Substitutions in a minibinder directed at a Roseivirga L,D-transpeptidase catalytic domain protein

The surface covered by the binder was formed by helices near the two ends of the target chain, together with neighboring strands and loops. The target was an L,D-transpeptidase catalytic domain protein from Roseivirga, and the binder was a helical minibinder of 80 residues. All structures and binding effects described here were computed, and none was measured.

Target sequence: MNLDYEPFRYAMIGFYSLKQDKLLNNKNLISIIDFSQTSSEKRFYTIDLNKKEVLFNTLVSHGRTTGGNKSSVFSNKSGSNASSLGFYLTAETYVGSKGYSMRLDGLDKGYNDQMRKRAVVMHNAKYVSDDWIKKYGRLGRSQGCPALPVEISKKVIDVIKDRTVIFAYYKDDGYLNSSKHLKVEALMEKLESQHKALTSM

Starting binder sequence: MSEKRKKFVYEVFSRPEKFPPAILIVLLLGVLEFDEDDDLSPEDIVKEYKEYLSDPKNAEIFKKLFGKDVLEEVKSLSDN

At the outset, helix 1 of the binder lay against target Val184, Glu185, Leu187 and Met188. Helix 2 ran across target Tyr5, Phe8, Arg9 and Tyr16, and helix 4 reached target Leu3, Ile47 and Val54. Each design was made from the running best, initially the starting binder, and compared with it. Substitutions always refer to binder residues.

With Pro21→Leu + Lys68→Arg engineered into the binder, the target was predicted to find it a looser partner. Both original residues, in helices 2 and 5, had rested against target Tyr5. Leu21 kept that contact and binder Leu24 joined it, but Arg68 found no lasting hold on the target. The two effects could not be separated, and neither substitution was kept.

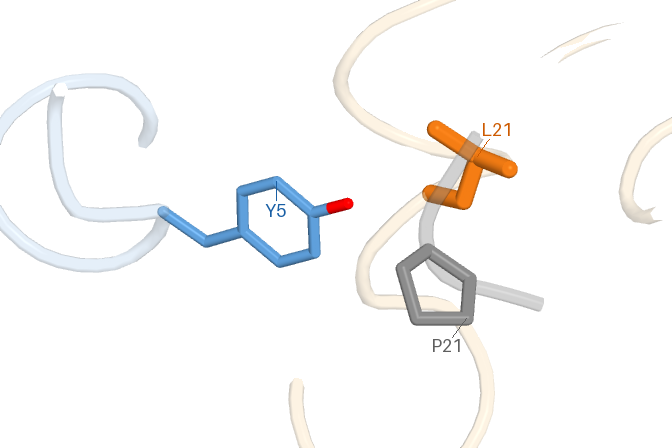
Pro21→Leu beside target Tyr5, with the old side chain in gray, the new one in orange and the target's residues in blue. The close-ups each come from a single predicted structure, whose polar contacts are dashed; the description keeps to bonds found in a majority of the models.

Met1→Arg was modeled next, and it appeared to impair binding severely. Binder Met1, in the N-terminal loop, had made a backbone hydrogen bond to target His195, whereas the variant could not be placed reliably on the target. Arginine has the same backbone, so the lost pose was not readily explained by that bond. Methionine was retained.

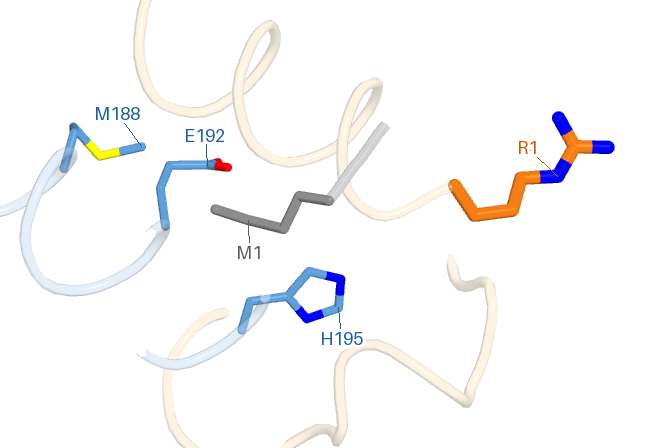
Met1→Arg laid onto the earlier design's pose, with target Met188, Glu192 and His195.

Carrying Leu29→Phe, the binder was improved in predicted binding relative to the running best. The leucine, in helix 2, had touched target Phe8 and made a backbone hydrogen bond to target Tyr16. Phenylalanine preserved both and also reached target Ile47, Leu49 and Lys52, suggesting that the ring filled a largely nonpolar recess more completely. Although binder Glu33 lost its salt bridge to target Lys52, this design became the running best.

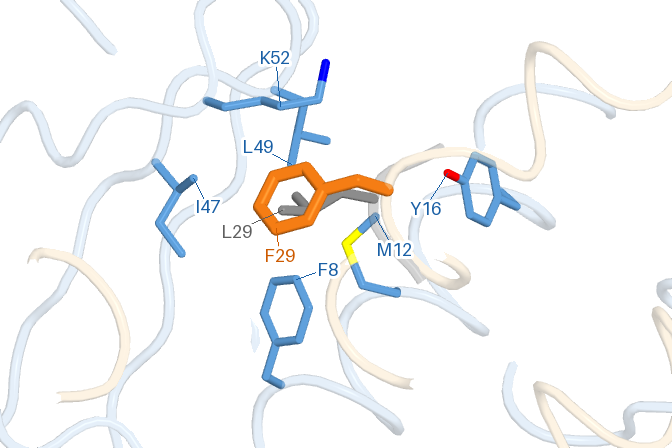
Leu29→Phe among target Phe8, Met12, Tyr16, Ile47, Leu49 and Lys52.

As a variant of the running best, Val9→Leu + Val31→Phe was computed to be a far weaker binder. Val9 in helix 1 had lain against target Met188, and Val31 in helix 2 against target Tyr16. With both enlarged, no dependable binding arrangement emerged. Crowding was possible but could not be assigned to either position, and the pair was dropped.

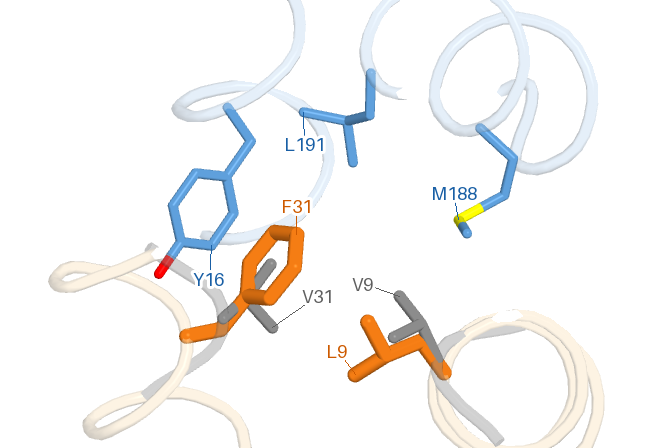
Val9→Leu + Val31→Phe with target Tyr16, Met188 and Leu191.

For the binder carrying Tyr52→Phe, the modeled association was disfavored relative to the running best. The tyrosine, in helix 3, had only grazed target Lys52, and phenylalanine settled against it more fully. Elsewhere, binder Tyr10, Val31 and Leu32 lost contact with target Met188, Tyr16 and Lys19, respectively, while binder Lys6 and Leu32 picked up target Met188 and Leu191. The wider rearrangement may have outweighed the local gain, and tyrosine stayed.

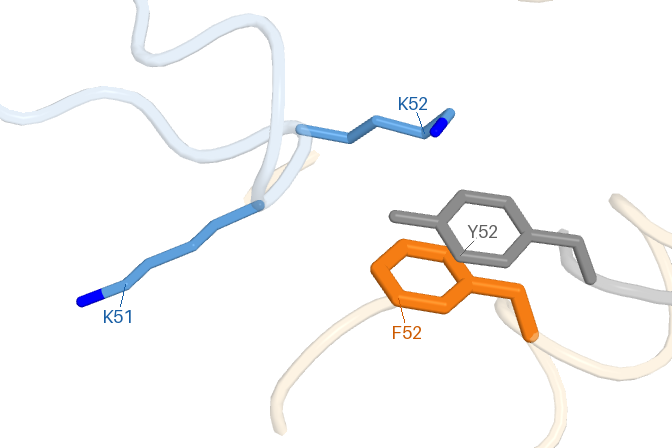
Tyr52→Phe near target Lys51 and Lys52, with the old binder laid onto the new pose.

When Asp35→Leu was introduced, the target was predicted to find the binder a tighter partner. The aspartate, in helix 2, had made only marginal contact with target His195, whereas leucine nestled against target Tyr16 and Leu191. Those aromatic and aliphatic surfaces probably suited a hydrocarbon side chain better than a carboxylate, which is costly to remove from water. Binder residues 28 and 29 lost their backbone hydrogen bonds to target Tyr16, but the Glu33 salt bridge returned. Leu35 was carried forward.

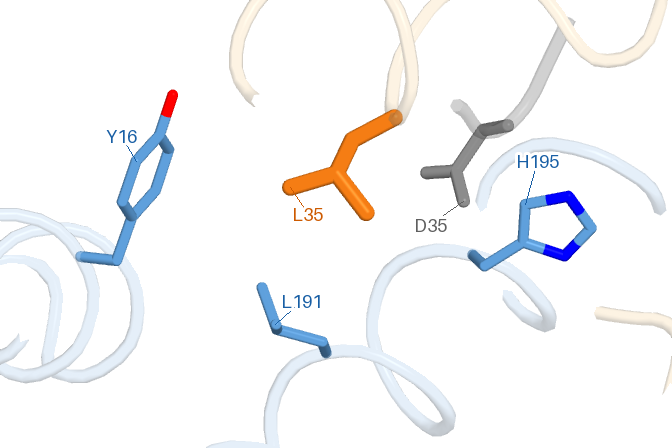
Asp35→Leu with target Tyr16, Leu191 and His195.

The modeled substitution Leu24→Ile appeared to impair binding. Either side chain at this helix 2 position lay against target Tyr5, and the only contact lost was a hydrogen bond from binder Tyr52 to the backbone of target Lys51. Isoleucine branches close to the backbone and may have suited the helix less well, though the local contacts offered no explanation. Leucine was kept.

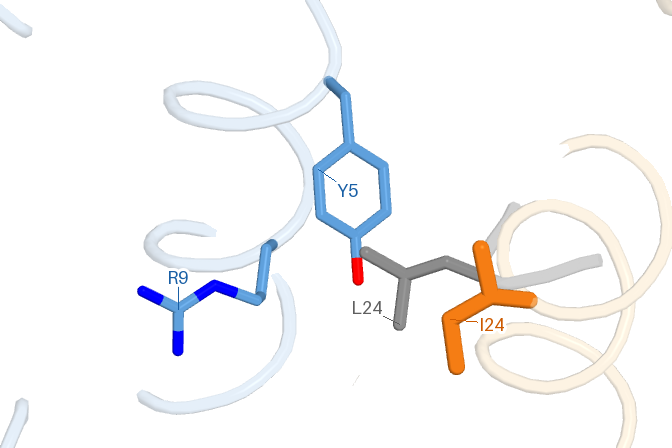
Leu24→Ile with target Tyr5 and Arg9.

With Arg15→Asn + Val31→Phe, the binder was impaired in computed binding relative to the running best. Loop position 15 had no persistent contact with the target as either residue, and Phe31 met target Tyr16 as valine had. Binder Lys64 lost its backbone hydrogen bond to target Asn2. These small differences did not identify a cause, and both substitutions were discarded.

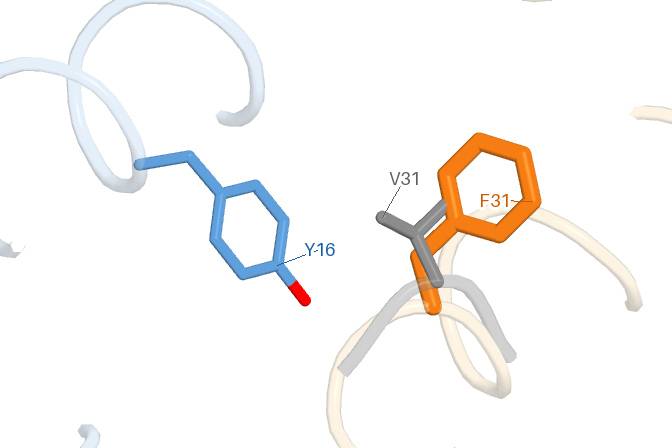
Val31→Phe beside target Tyr16.

The variant Leu32→Gln + Tyr49→Phe was predicted to be a stronger binder than the running best. Leu32, in helix 2, had contacted target Tyr16 and Leu49 and made a backbone hydrogen bond to the tyrosine. Glutamine gave up target Leu49 but kept the rest, and its side chain added a hydrogen bond to target Tyr16. In helix 3, Phe49 lay against target Lys52 as tyrosine had, while the Glu33 salt bridge disappeared again. The new hydrogen bond may have helped, but neither substitution was tested alone. Both entered the running best.

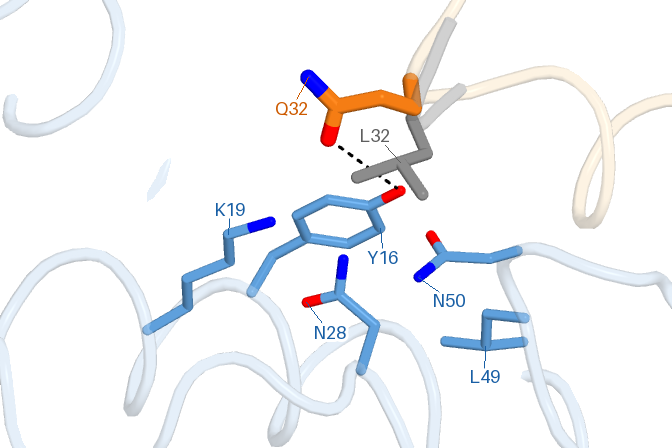
Leu32→Gln with target Tyr16, Lys19, Asn28, Leu49 and Asn50.

With Val31→Phe alone, the predicted association was on par with the running best. The ring extended from target Tyr16 to Leu191, and the Glu33 salt bridge reappeared. However, binder Phe13 and Gln32 lost their packing against target Tyr16, and binder Tyr10 lost its hydrogen bond to target Glu185. The larger residue seemed to trade contacts without net benefit, so valine remained.

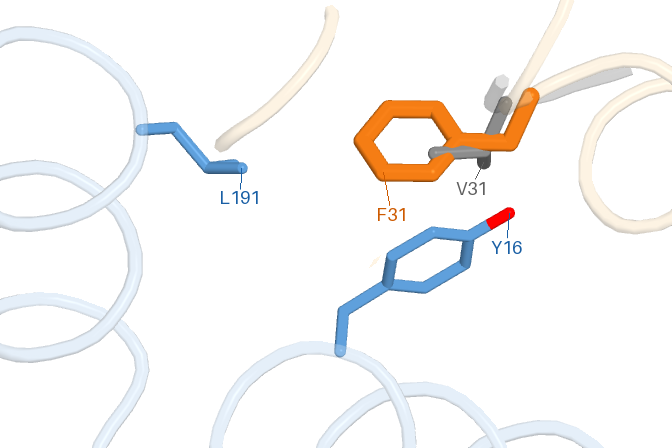
Val31→Phe with target Tyr16 and Leu191.

When Tyr52→Phe was engineered into the current running best, the target was predicted to find it a tighter partner. Here the tyrosine had hydrogen-bonded to the backbone of target Lys51 and Lys52. Phenylalanine gave up that bonding and kept only the packing against target Lys52, so the contacts did not explain the gain. The reversal of the earlier result suggested a dependence on the intervening substitutions at binder positions 32, 35 and 49. Phe52 was adopted.

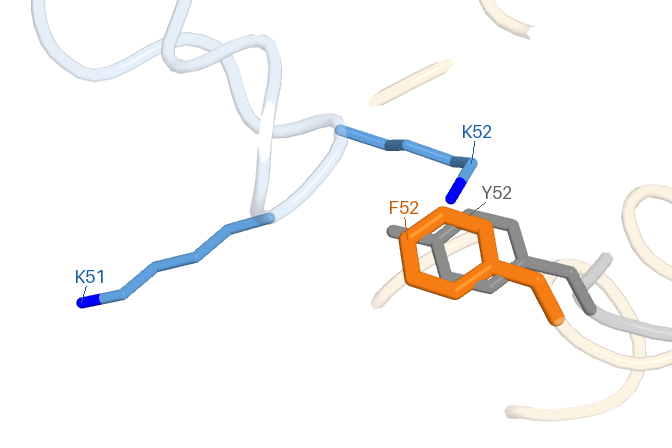
Tyr52→Phe with target Lys51 and Lys52.

Leu35→Gln, when modeled, appeared to impair binding greatly. The leucine had rested on target Leu191, and the glutamine variant had no well-defined position on the target. Together with the earlier result for aspartate, this suggested that the site favored a nonpolar side chain, and that removing the charge was not enough. Leu35 stayed.

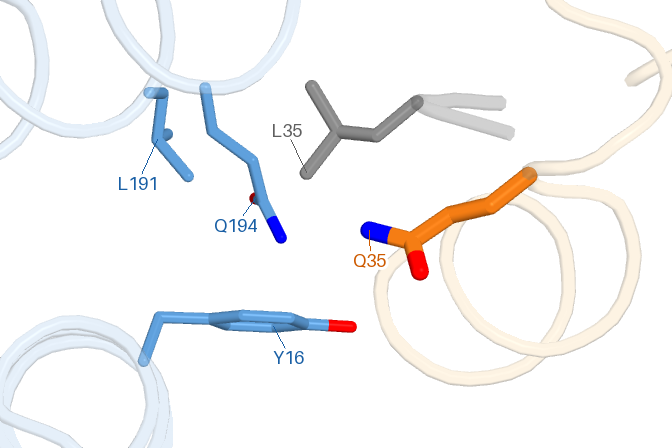
Leu35→Gln laid onto the earlier design's pose, with target Tyr16, Leu191 and Gln194.

Carrying Val9→Leu + Phe49→Trp, the binder was improved in predicted binding. Each larger residue kept its predecessor's partner, target Met188 for Leu9 and target Lys52 for Trp49. Binder Met1 gained contact with target Leu191, and binder Phe13 with target Met188, while hydrogen bonds to target Glu192 and His195 were lost. Fuller nonpolar packing may have been responsible, but neither substitution could be credited alone, particularly as Leu9 had also appeared in a much poorer pair. This design became the running best.

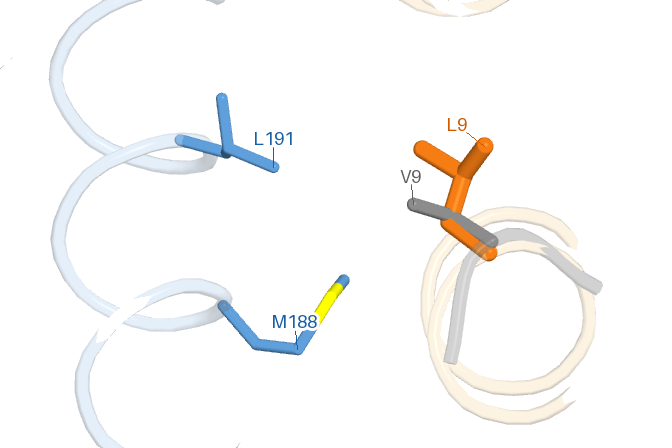
Val9→Leu with target Met188 and Leu191.

As a variant of the running best, Val31→Gln was computed to be a much weaker binder. Glutamine still touched target Tyr16, but binder Met1, Tyr10 and Pro21 lost contact with target Leu191, Met188 and Tyr5, respectively, despite some gains elsewhere. Since phenylalanine alone had been tolerated, polarity seemed a likelier problem than size. Valine was retained.

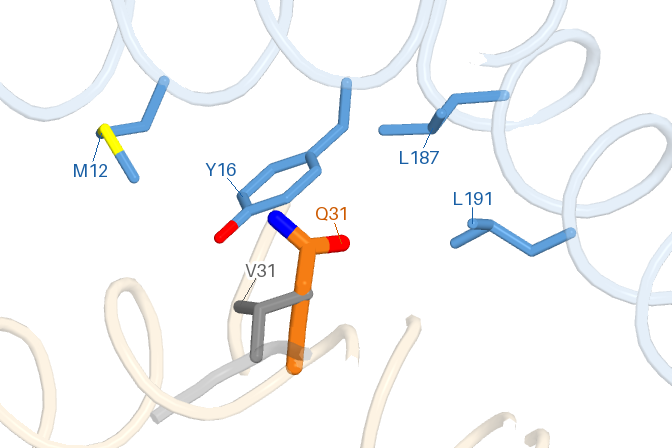
Val31→Gln among target Met12, Tyr16, Leu187 and Leu191.

For the binder carrying Val31→Gly + Leu35→Gly, the modeled association was strongly disfavored. The original side chains, one helical turn apart, had covered target Tyr16 and Leu191, and without them no credible complex was obtained. Glycine both removes packing surface and tends to loosen a helix, and either effect could have contributed. The pair was rejected.

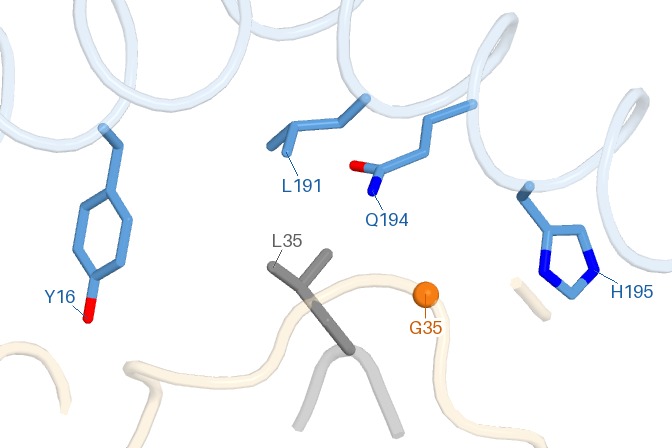
Leu35→Gly with target Tyr16, Leu191, Gln194 and His195.

With Pro16→Trp in the binder, the target was predicted to find it a far looser partner. Tryptophan lay against target Arg9 as proline had, but binder Phe13 lost its backbone hydrogen bond to that arginine and its contact with target Met188. New hydrogen bonds elsewhere evidently did not compensate. The compact, rigid proline may have held the loop between helices 1 and 2 in a shape that seated Phe13, and it was kept.

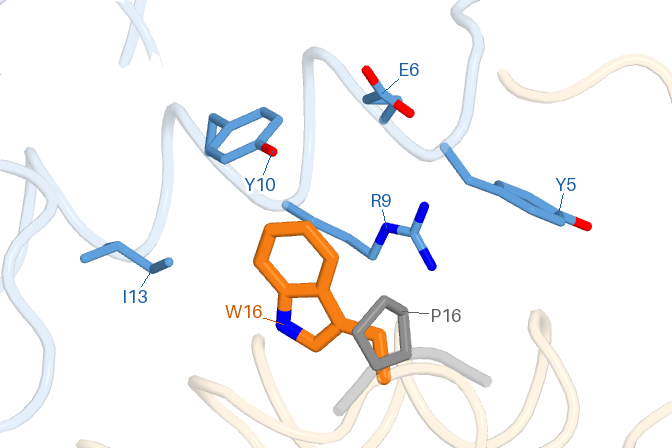
Pro16→Trp with target Tyr5, Glu6, Arg9, Tyr10 and Ile13.

What was modeled next was Phe13→Glu + Ser14→Ala, which appeared to impair binding sharply. In helix 1, Phe13 had sat among target Ile13, Val184, Leu187 and Met188, with Ser14 touching target Val184. The variant could not be positioned with any certainty. Placing a charge in that hydrophobic pocket was the likelier cause, although it was not tested separately. Neither substitution was kept.

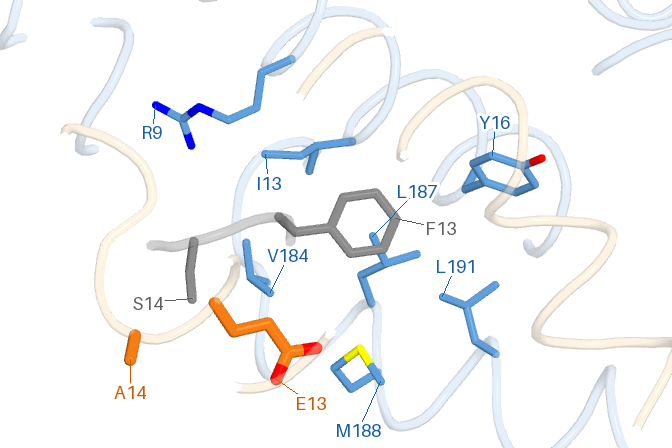
Phe13→Glu + Ser14→Ala laid onto the earlier design's pose, with target Arg9, Ile13, Tyr16, Val184, Leu187, Met188 and Leu191.

Carrying Lys64→Arg, the binder was essentially unchanged in predicted binding. This helix 4 position made a backbone hydrogen bond to target Asn2 with either residue, and binder Leu65 regained contact with target Val54. A bond made through the backbone would be expected to tolerate such a conservative exchange. The running best was left as it was.

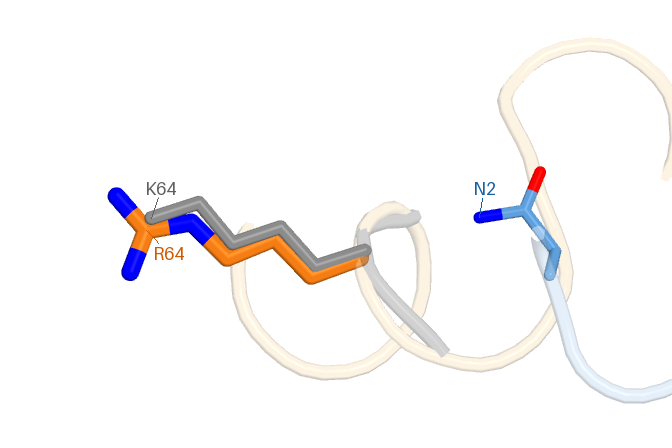
Lys64→Arg beside target Asn2.

The best design overall carried Val9→Leu + Leu29→Phe + Leu32→Gln + Asp35→Leu + Tyr49→Trp + Tyr52→Phe. It was predicted to bind far better than the starting binder, and its interface was modeled with confidence.

Final binder sequence: MSEKRKKFLYEVFSRPEKFPPAILIVLLFGVQEFLEDDDLSPEDIVKEWKEFLSDPKNAEIFKKLFGKDVLEEVKSLSDN

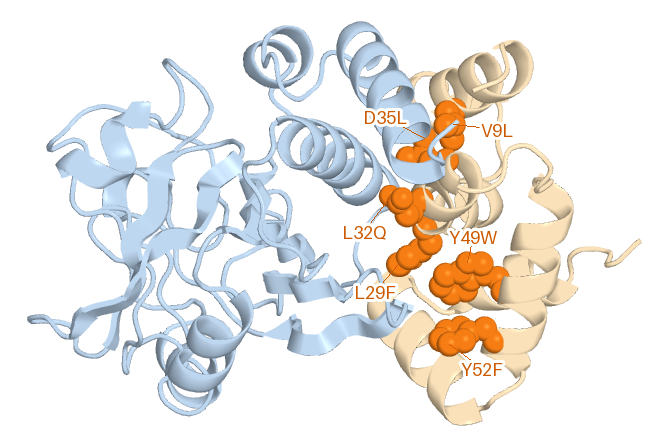
The whole final complex, with the target in pale blue, the binder in pale orange and the side chains that differ from the start as orange spheres.

The predictions favored a binder that covered this target's hydrophobic patches with well-fitted nonpolar side chains. The clearest preferences lay in helix 2: phenylalanine at binder position 29 against target Phe8, Ile47 and Leu49, leucine at 35 against target Leu191, and a nonpolar residue at 31 against target Tyr16, where valine sufficed. Binder Phe13, Leu9 and Tyr10 covered the area around target Val184 and Met188, while binder Leu24, Ile25, Leu28, Leu65 and Phe66 covered target Leu3, Tyr5 and Phe8. Aromatic residues at binder positions 49 and 52 lay along target Lys52, although the preference at 52 depended on the surrounding sequence. Gln32 was accommodated beside target Tyr16, and the salt bridge from binder Glu33 appeared dispensable.

The predictions argued against glutamine at binder position 31 or 35, aspartate at 35, glycine at both positions together and, less directly, a charge at 13. They also favored keeping binder Met1 over arginine, Leu24 over isoleucine and Pro16 over tryptophan.